Client: The target is a Halobacterial output domain-containing protein from Haloprofundus: MSAQNYVSGASIPSDYCTLFNPCVDSVVEELVRTVSALRNSSPTEITPLYTAVDPDALETLFGESATGARPNGRVVTFDYEGFEVTVRSPGCITLSPVETA

The starting nanobody, numbered sequentially along its chain, is: DVQLVESGGGLVQPGGSLRLSCAASGFTFSTADMGWFRQAPGKEREFIGAINLRTGRTYYADSEQGRFTISRDNSKNTLYLQMNSLRPEDTAVYYCAKGRYRGLVSNDPDGYDYWGQGTLVTVSS

Here is the predicted structure of the unmutated complex.
């Protein structure tokens, strides 16, 4: 479940943060859902994730099997759909807008 | 074969500057992700920063912002780490590493599949 909820129709210029449970949630699915919501677009209308990053890598690094090996401290970052996306173990996604230029 | 060779280490006085180089071969340099790490005696390998070579975007550990700068020269397949205002606590073996996963910058050594042999930096009076 997301740690932050925004009121419909509000403009949010700052970072957006959400949480997922690696035991039951897919990091890839949560990311795409979150970006779709922030863009007010359907998942079919946004850039496919594989064009920006290897989605299997994300599942490998933040899936259920990874929680026991490295419970804290893992951070990955990439650009996707105009956001700098940061994913932190065990299950935190931060999206920071990068389209200022 | 992927090869990474660090150079530029040595003895430097506190407050000094040093530029490390990482010569890369065996892969398409300009589309890779690469990182810099260091390891002081008795400590775990510590993330310094990384760069997405396709976009030129750099990423630094929260603790290392401001003193260290990552850059590259795509024509020479070379990654650089500029270190300024060096302190004795910066004494370590410094490593460059090639990212394991396309497009993904990681602060964790598990995100890198090839490593150089390291270059020693000693900061002492």
């Amino acid at each position: 479940m997301s740690a932050q909820n925004y009121v419909s129709g509000a403009s949010i210029p700052s970072d957006y943060c959400t949480l997922f449970n690696p035991c039951v949630d897919s990091v890839v699915e949560e990311l795409v859902r979150t970006v779709s919501a922030l863009r007010n677009s359907s998942p079919t209308e946004i850039t496919p994730l594989y064009t920006a990053v290897d989605p299997d890598a994300l599942e490998t690094l933040f899936g259920e099997s990874a929680t026991g090996a490295r419970p804290n401290g893992r951070v990955v970052t990439f650009d996707y759909e105009g956001f700098e996306v940061t994913v932190r173990s065990p299950g935190c996604i931060t999206l920071s807008p990068v389209e200022t230029a | 074969d992927v090869q990474l060779v660090e150079s530029g280490g040595g003895l430097v006085q506190p407050g000094g500057s040093l530029r490390l180089s990482c010569a890369a071969s065996g892969f398409t340099f300009s589309t890779a992700d690469m990182g810099w790490f260091r390891q002081a005696p008795g400590k775990e390998r510590e993330f310094i920063g990384a760069i997405n070579l396709r976009t030129g975007r750099t990423y630094y550990a929260d603790s290392e912002q401001g003193r260290f700068t990552i850059s590259r020269d795509n024509s020479k397949n070379t990654l650089y780490l500029q270190m300024n205002s060096l302190r004795p606590e910066d004494t370590a073996v410094y490593y460059c590493a090639k990212g394991r996963y396309r497009g993904l910058v990681s602060n964790d050594p598990d995100g890198y599949d090839y490593w150089g042999q390291g270059t020693l930096v000693t900061v002492s009076s």

Consultant: Every structure and every effect on binding here is a computed prediction, not a measurement.

Client: The first round mutates binder arginine 102, in the CDR3 loop, to isoleucine. The arginine hydrogen-bonds to the backbone of target Tyr50 and pairs backbone to backbone with Asp54. How well does the variant bind?

Consultant: Probably far less well, so Arg102 stays. No reliable binding arrangement emerges, perhaps because isoleucine cannot replace arginine's long, hydrogen-bonding side chain.

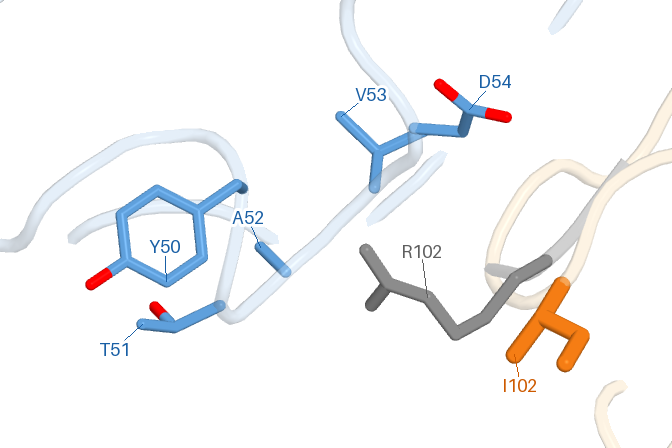
Arginine 102 (gray) to isoleucine (orange), overlaid on the earlier pose, with target Tyr50 to Asp54 in blue. In every panel, a dashed line is a polar contact in that particular model; a bond that most other predictions lack is treated as absent in the text.

Client: True or false: with arginine 102 to glycine, at that same contact with target Tyr50 and Asp54, the nanobody binds less well than the start.

Consultant: True, predicted binding is far weaker. The complex becomes uncertain, suggesting that backbone pairing alone is insufficient.

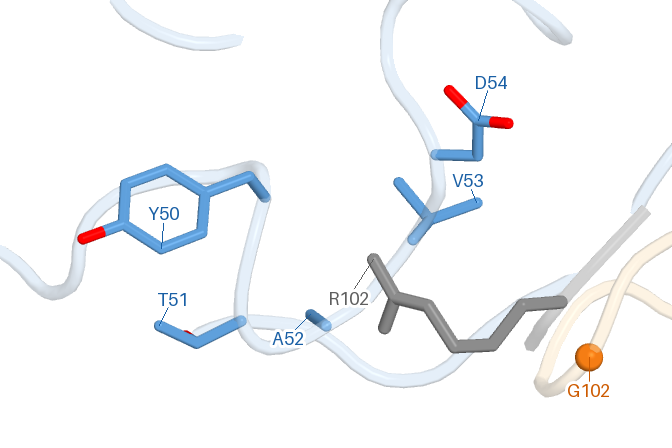
Arginine 102 to glycine, beside target Tyr50 and Asp54.

Client: Binder Tyr101 rests against target Ala57 and Leu61. Would tyrosine 101 to valine outperform the start?

Consultant: No, it is predicted to underperform badly. It finds no convincing placement; valine may be too short to cover that helical surface.

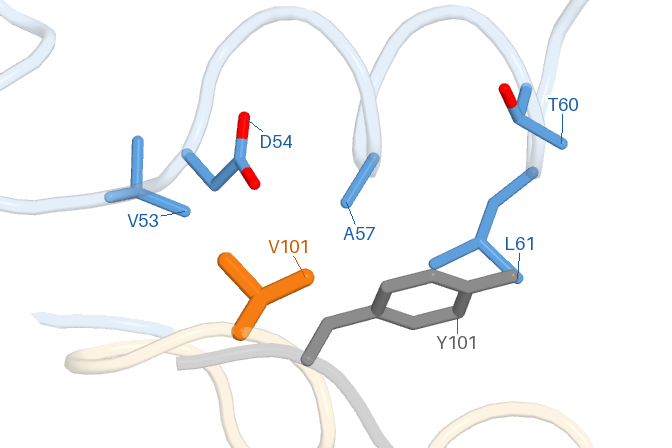
Tyrosine 101 to valine, near target Ala57 and Leu61.

Client: Binder Leu104 sits among target Val53, Leu58, Leu61 and Val76. Would leucine 104 to phenylalanine hurt the grip?

Consultant: No, it improves predicted binding, giving the best design so far. Phe104 keeps those contacts and adds target Ala57 and Phe78, so the ring probably fills this hydrophobic pocket more completely. Binder Arg102 also gains packing against target Val53, and binder Val105 against target Thr77.

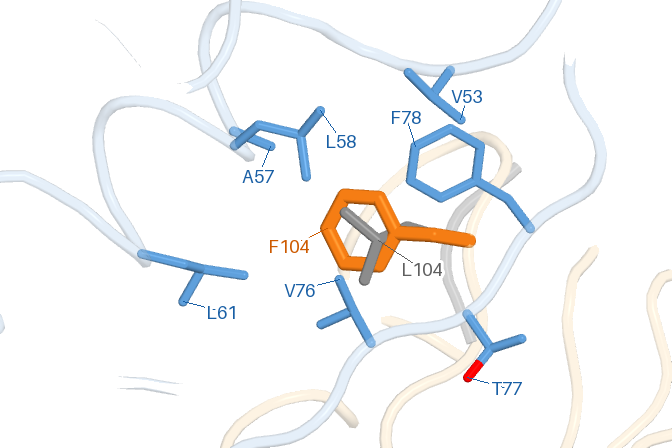
Leucine 104 to phenylalanine, among target Val53, Leu58, Leu61, Val76 and Phe78.

Client: With Phe104 carried forward, how does tyrosine 101 to leucine fare, replacing the ring on target Ala57 and Leu61?

Consultant: It probably binds far less well, with no dependable docking. Since valine also fails, this patch seems to need tyrosine's broad ring or its hydroxyl, beyond simple hydrophobicity.

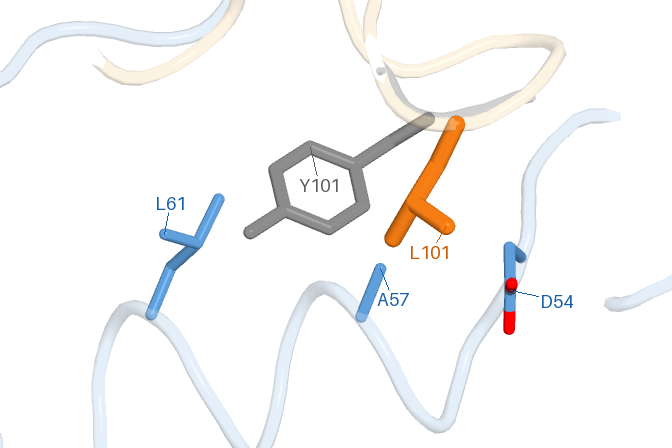
Tyrosine 101 to leucine, overlaid on the earlier pose beside target Ala57 and Leu61.

Client: Binder Arg102 now hydrogen-bonds to the backbones of target Tyr50, Val53 and Asp54, and lies against the latter two. True or false: arginine 102 to glycine weakens this design.

Consultant: True, severely, by prediction. The binder has no clear position, so the fuller pocket apparently cannot compensate.

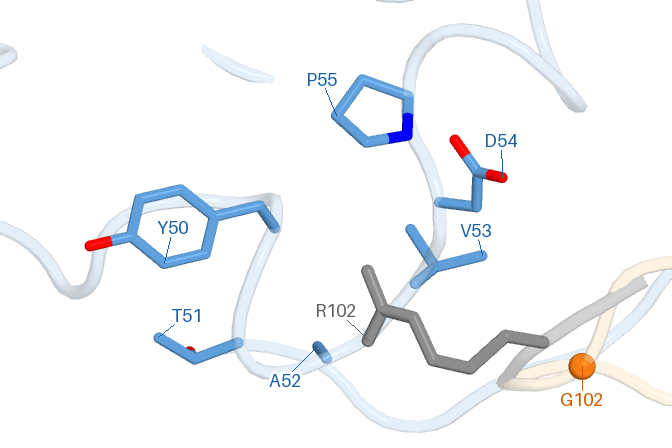
Arginine 102 to glycine, beside target Tyr50, Val53 and Asp54.

Client: In CDR2, binder Tyr59 leans on target Thr77 and Glu84. Would tyrosine 59 to valine beat the best design so far?

Consultant: No, it is expected to bind less well. Valine still touches Thr77 but loses Glu84, probably lacking the reach to span these strands.

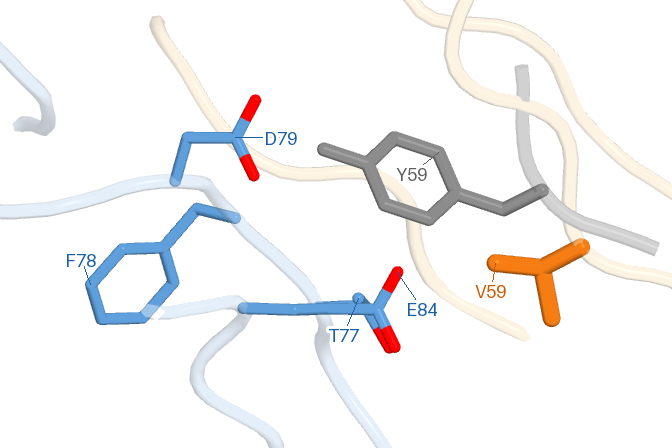
Tyrosine 59 to valine, near target Thr77 and Glu84.

Client: Would phenylalanine 104 to tryptophan loosen the binder's hold? The present ring occupies the pocket between target Leu58, Leu61 and Val76.

Consultant: Yes, modelled binding drops sharply. No trustworthy complex forms, which suggests that the double ring is too bulky for the pocket.

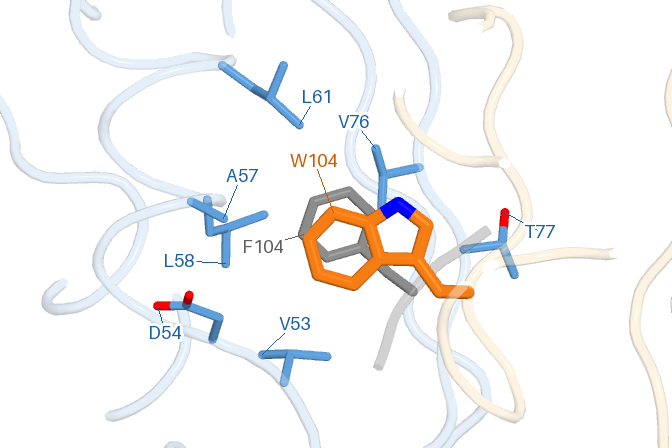
Phenylalanine 104 to tryptophan, among target Val53, Leu58, Leu61 and Val76.

Client: Binder Arg57 forms salt bridges with target Asp79 and Glu84. After arginine 57 to histidine, how well does it bind?

Consultant: Probably about as well as before, so Arg57 stays. Histidine touches target Thr77 and Glu84 and hydrogen-bonds to Thr77, while binder Ser106 gains a hydrogen bond to the backbone of target Val75. These may offset the lost salt bridges.

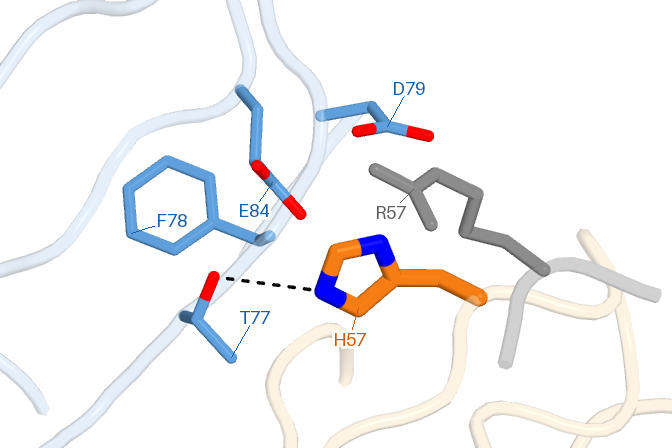
Arginine 57 to histidine, near target Thr77, Asp79 and Glu84.

Client: Binder Thr58 makes no consistent contact with the target. True or false: threonine 58 to alanine falls short of the best design so far.

Consultant: False; predicted binding improves, and Ala58 is carried forward with Phe104. Alanine makes no lasting contact either, so the contacts do not explain the gain.

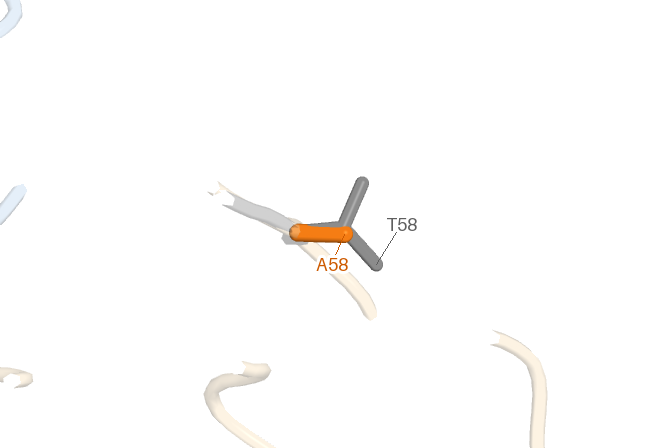
Threonine 58 to alanine, with no target residue close enough to show.

Client: Binder Gly103 only grazes target Ala52, Val53 and Phe78. Would glycine 103 to proline outperform the updated design?

Consultant: No, it is predicted to do far worse. Proline presses against target Val53 and Phe78, and the binder shifts. Binder Asn52 gains a hydrogen bond to target Glu84, but binder Arg57 and Tyr59 lose their bonds to target Asp79, and Tyr59 leaves target Thr77. Glycine's small size or flexibility probably lets both loops seat together.

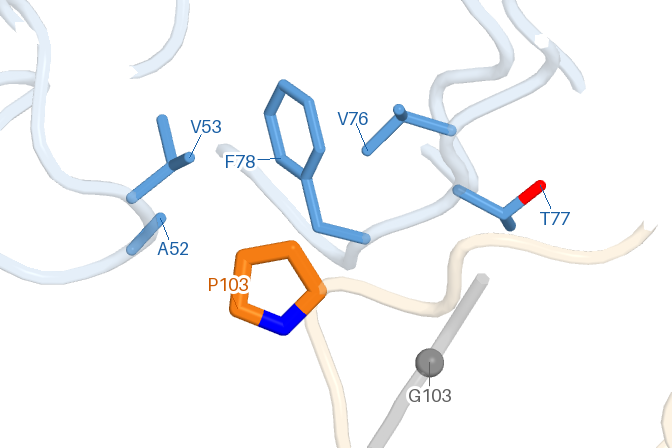
Glycine 103 to proline, with the old binder overlaid on the new pose, near target Ala52, Val53 and Phe78.

Client: Binder Arg100 has no stable partner on the target. Would arginine 100 to isoleucine hurt the grip?

Consultant: No, binding is expected to hold steady, and the mutation is not kept. Isoleucine finds no partner either, which may explain the tie.

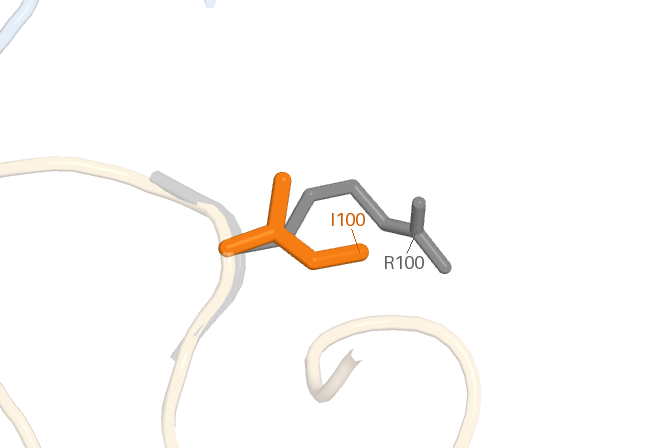
Arginine 100 to isoleucine, with no target residue near enough to draw.

Client: Binder Tyr59 now hydrogen-bonds to target Asp79 besides touching Thr77 and Glu84. How is binding after tyrosine 59 to isoleucine?

Consultant: Probably far weaker, with no well-defined placement. Like valine, isoleucine lacks the ring and hydroxyl that seem to suit this polar surface, though the contacts do not explain its larger loss.

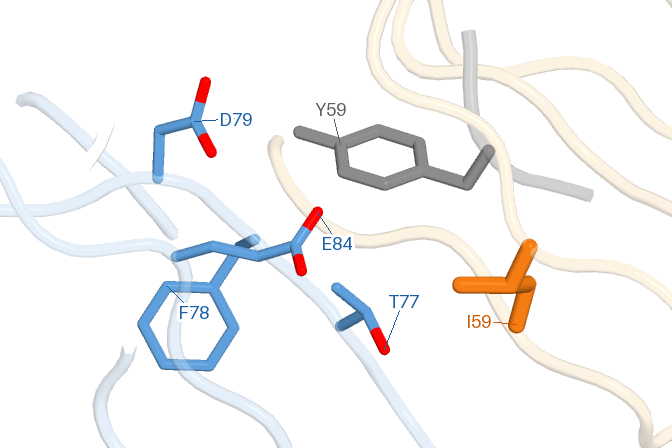
Tyrosine 59 to isoleucine, near target Thr77, Asp79 and Glu84.

Client: Binder Phe104 touches target Val53, Ala57, Leu58, Leu61, Val76 and Phe78. True or false: phenylalanine 104 to valine binds less well.

Consultant: True, according to the prediction. Valine reaches only Val76, and the packing that binder Arg102 and Val105 gained with Phe104 disappears. Binder Asp110 picks up a salt bridge with target Arg74, apparently too little to make up for an underfilled pocket.

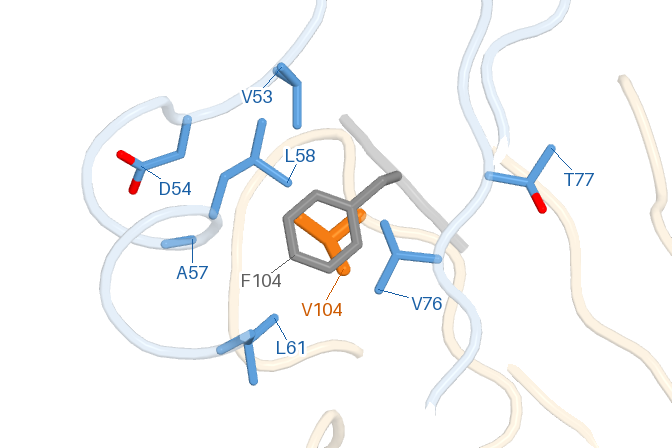
Phenylalanine 104 to valine, among target Val53, Leu58, Leu61 and Val76.

Client: Binder Val105 nestles against target Thr77, and their backbones hydrogen-bond. Would valine 105 to isoleucine outperform the best design so far?

Consultant: No, its computed binding is weaker. The backbone bond survives but the packing goes, so the larger side chain may fit less neatly against the strand.

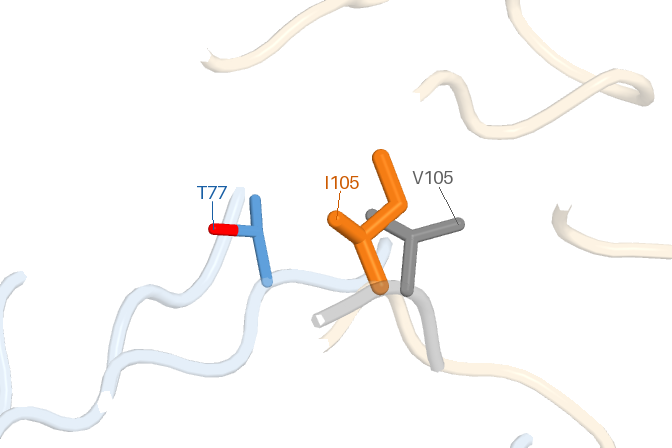
Valine 105 to isoleucine, beside target Thr77.

Client: With Ala58 and Phe104 both present, would arginine 102 to glycine hurt? The arginine still holds target Tyr50, Val53 and Asp54.

Consultant: Yes, predicted binding falls steeply. As in the earlier rounds, no credible arrangement appears, consistent with arginine anchoring the loop to the target's backbone.

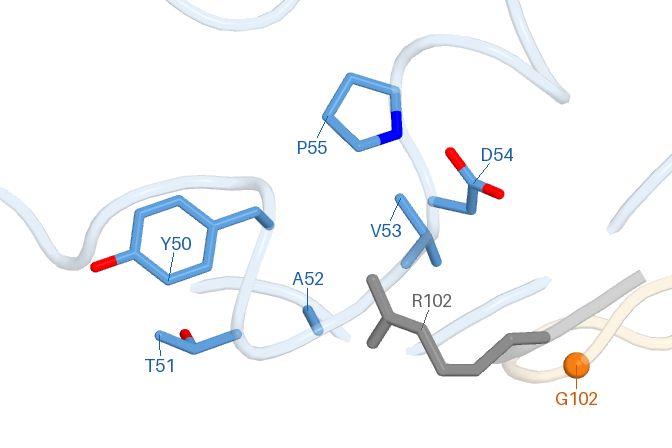
Arginine 102 to glycine, alongside target Tyr50 to Pro55.

Client: How well does the nanobody bind after arginine 57 to phenylalanine, replacing the salt-bridge partner of target Asp79 and Glu84?

Consultant: Probably far less well, and its position becomes uncertain. Histidine is tolerated here, so the likely problem is a nonpolar ring facing acidic groups to which it cannot hydrogen-bond.

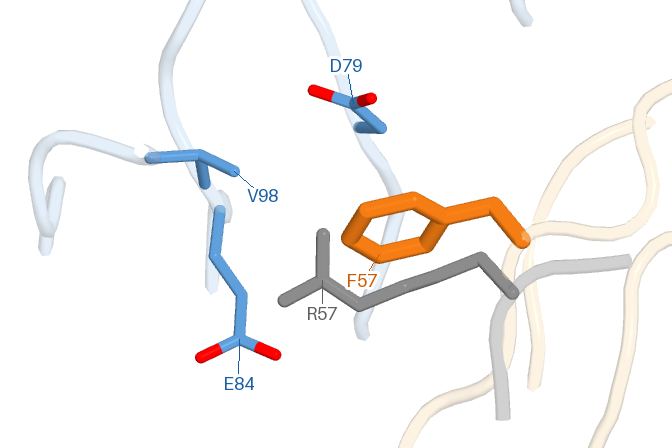
Arginine 57 to phenylalanine, near target Asp79, Glu84 and Val98.

Client: Binder Gly111 has no persistent target contact. True or false: with glycine 111 to aspartate, binding falls below the best design so far.

Consultant: False; it is predicted to bind far better, and the mutation is kept. Asp111 forms a salt bridge with target Arg74, and binder Asp108 gains packing against that arginine. The added negative charge probably complements this basic target loop.

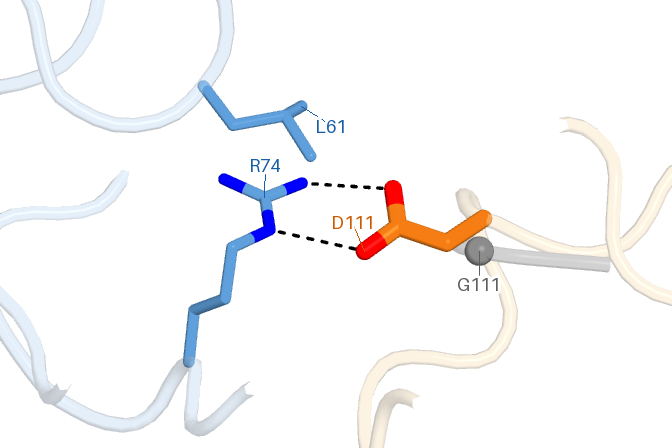
Glycine 111 to aspartate, near target Leu61 and Arg74.

Client: Which design ranks highest overall?

Consultant: The one combining threonine 58 to alanine, leucine 104 to phenylalanine and glycine 111 to aspartate, predicted to bind far better than the start: DVQLVESGGGLVQPGGSLRLSCAASGFTFSTADMGWFRQAPGKEREFIGAINLRTGRAYYADSEQGRFTISRDNSKNTLYLQMNSLRPEDTAVYYCAKGRYRGFVSNDPDDYDYWGQGTLVTVSS

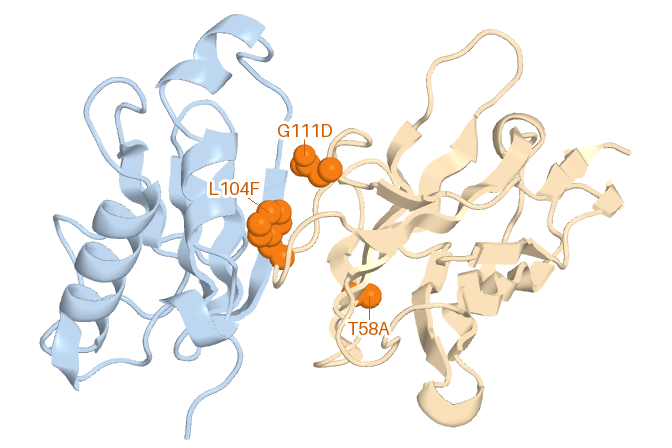
The whole final complex, with the target pale blue, the binder pale orange and the side chains that differ from the start as orange spheres.

Client: What does this target want from a binder?

Consultant: The predictions favor a closely fitted hydrophobic center with polar contacts around it. In the binder's CDR3, that means phenylalanine at 104 for the pocket, tyrosine at 101 against the helix, arginine at 102 to bond with the target's backbone, and glycine at 103. Binder Val105 and Asn107 pair with the target strand at Thr77 and Val75, while aspartates at 108, 110 and 111 meet target Arg70 and Arg74, though only 111 of these acids is varied here.

In CDR2, they favor tyrosine at 59 and a hydrogen-bond donor, arginine or histidine, at 57, facing target Thr77, Asp79 and Glu84. Alanine is preferred to threonine at 58, for reasons unclear. They disfavor aliphatic replacements for either tyrosine, loss of Arg102, proline at 103, anything as small as valine or as large as tryptophan at 104, isoleucine at 105, and phenylalanine at 57.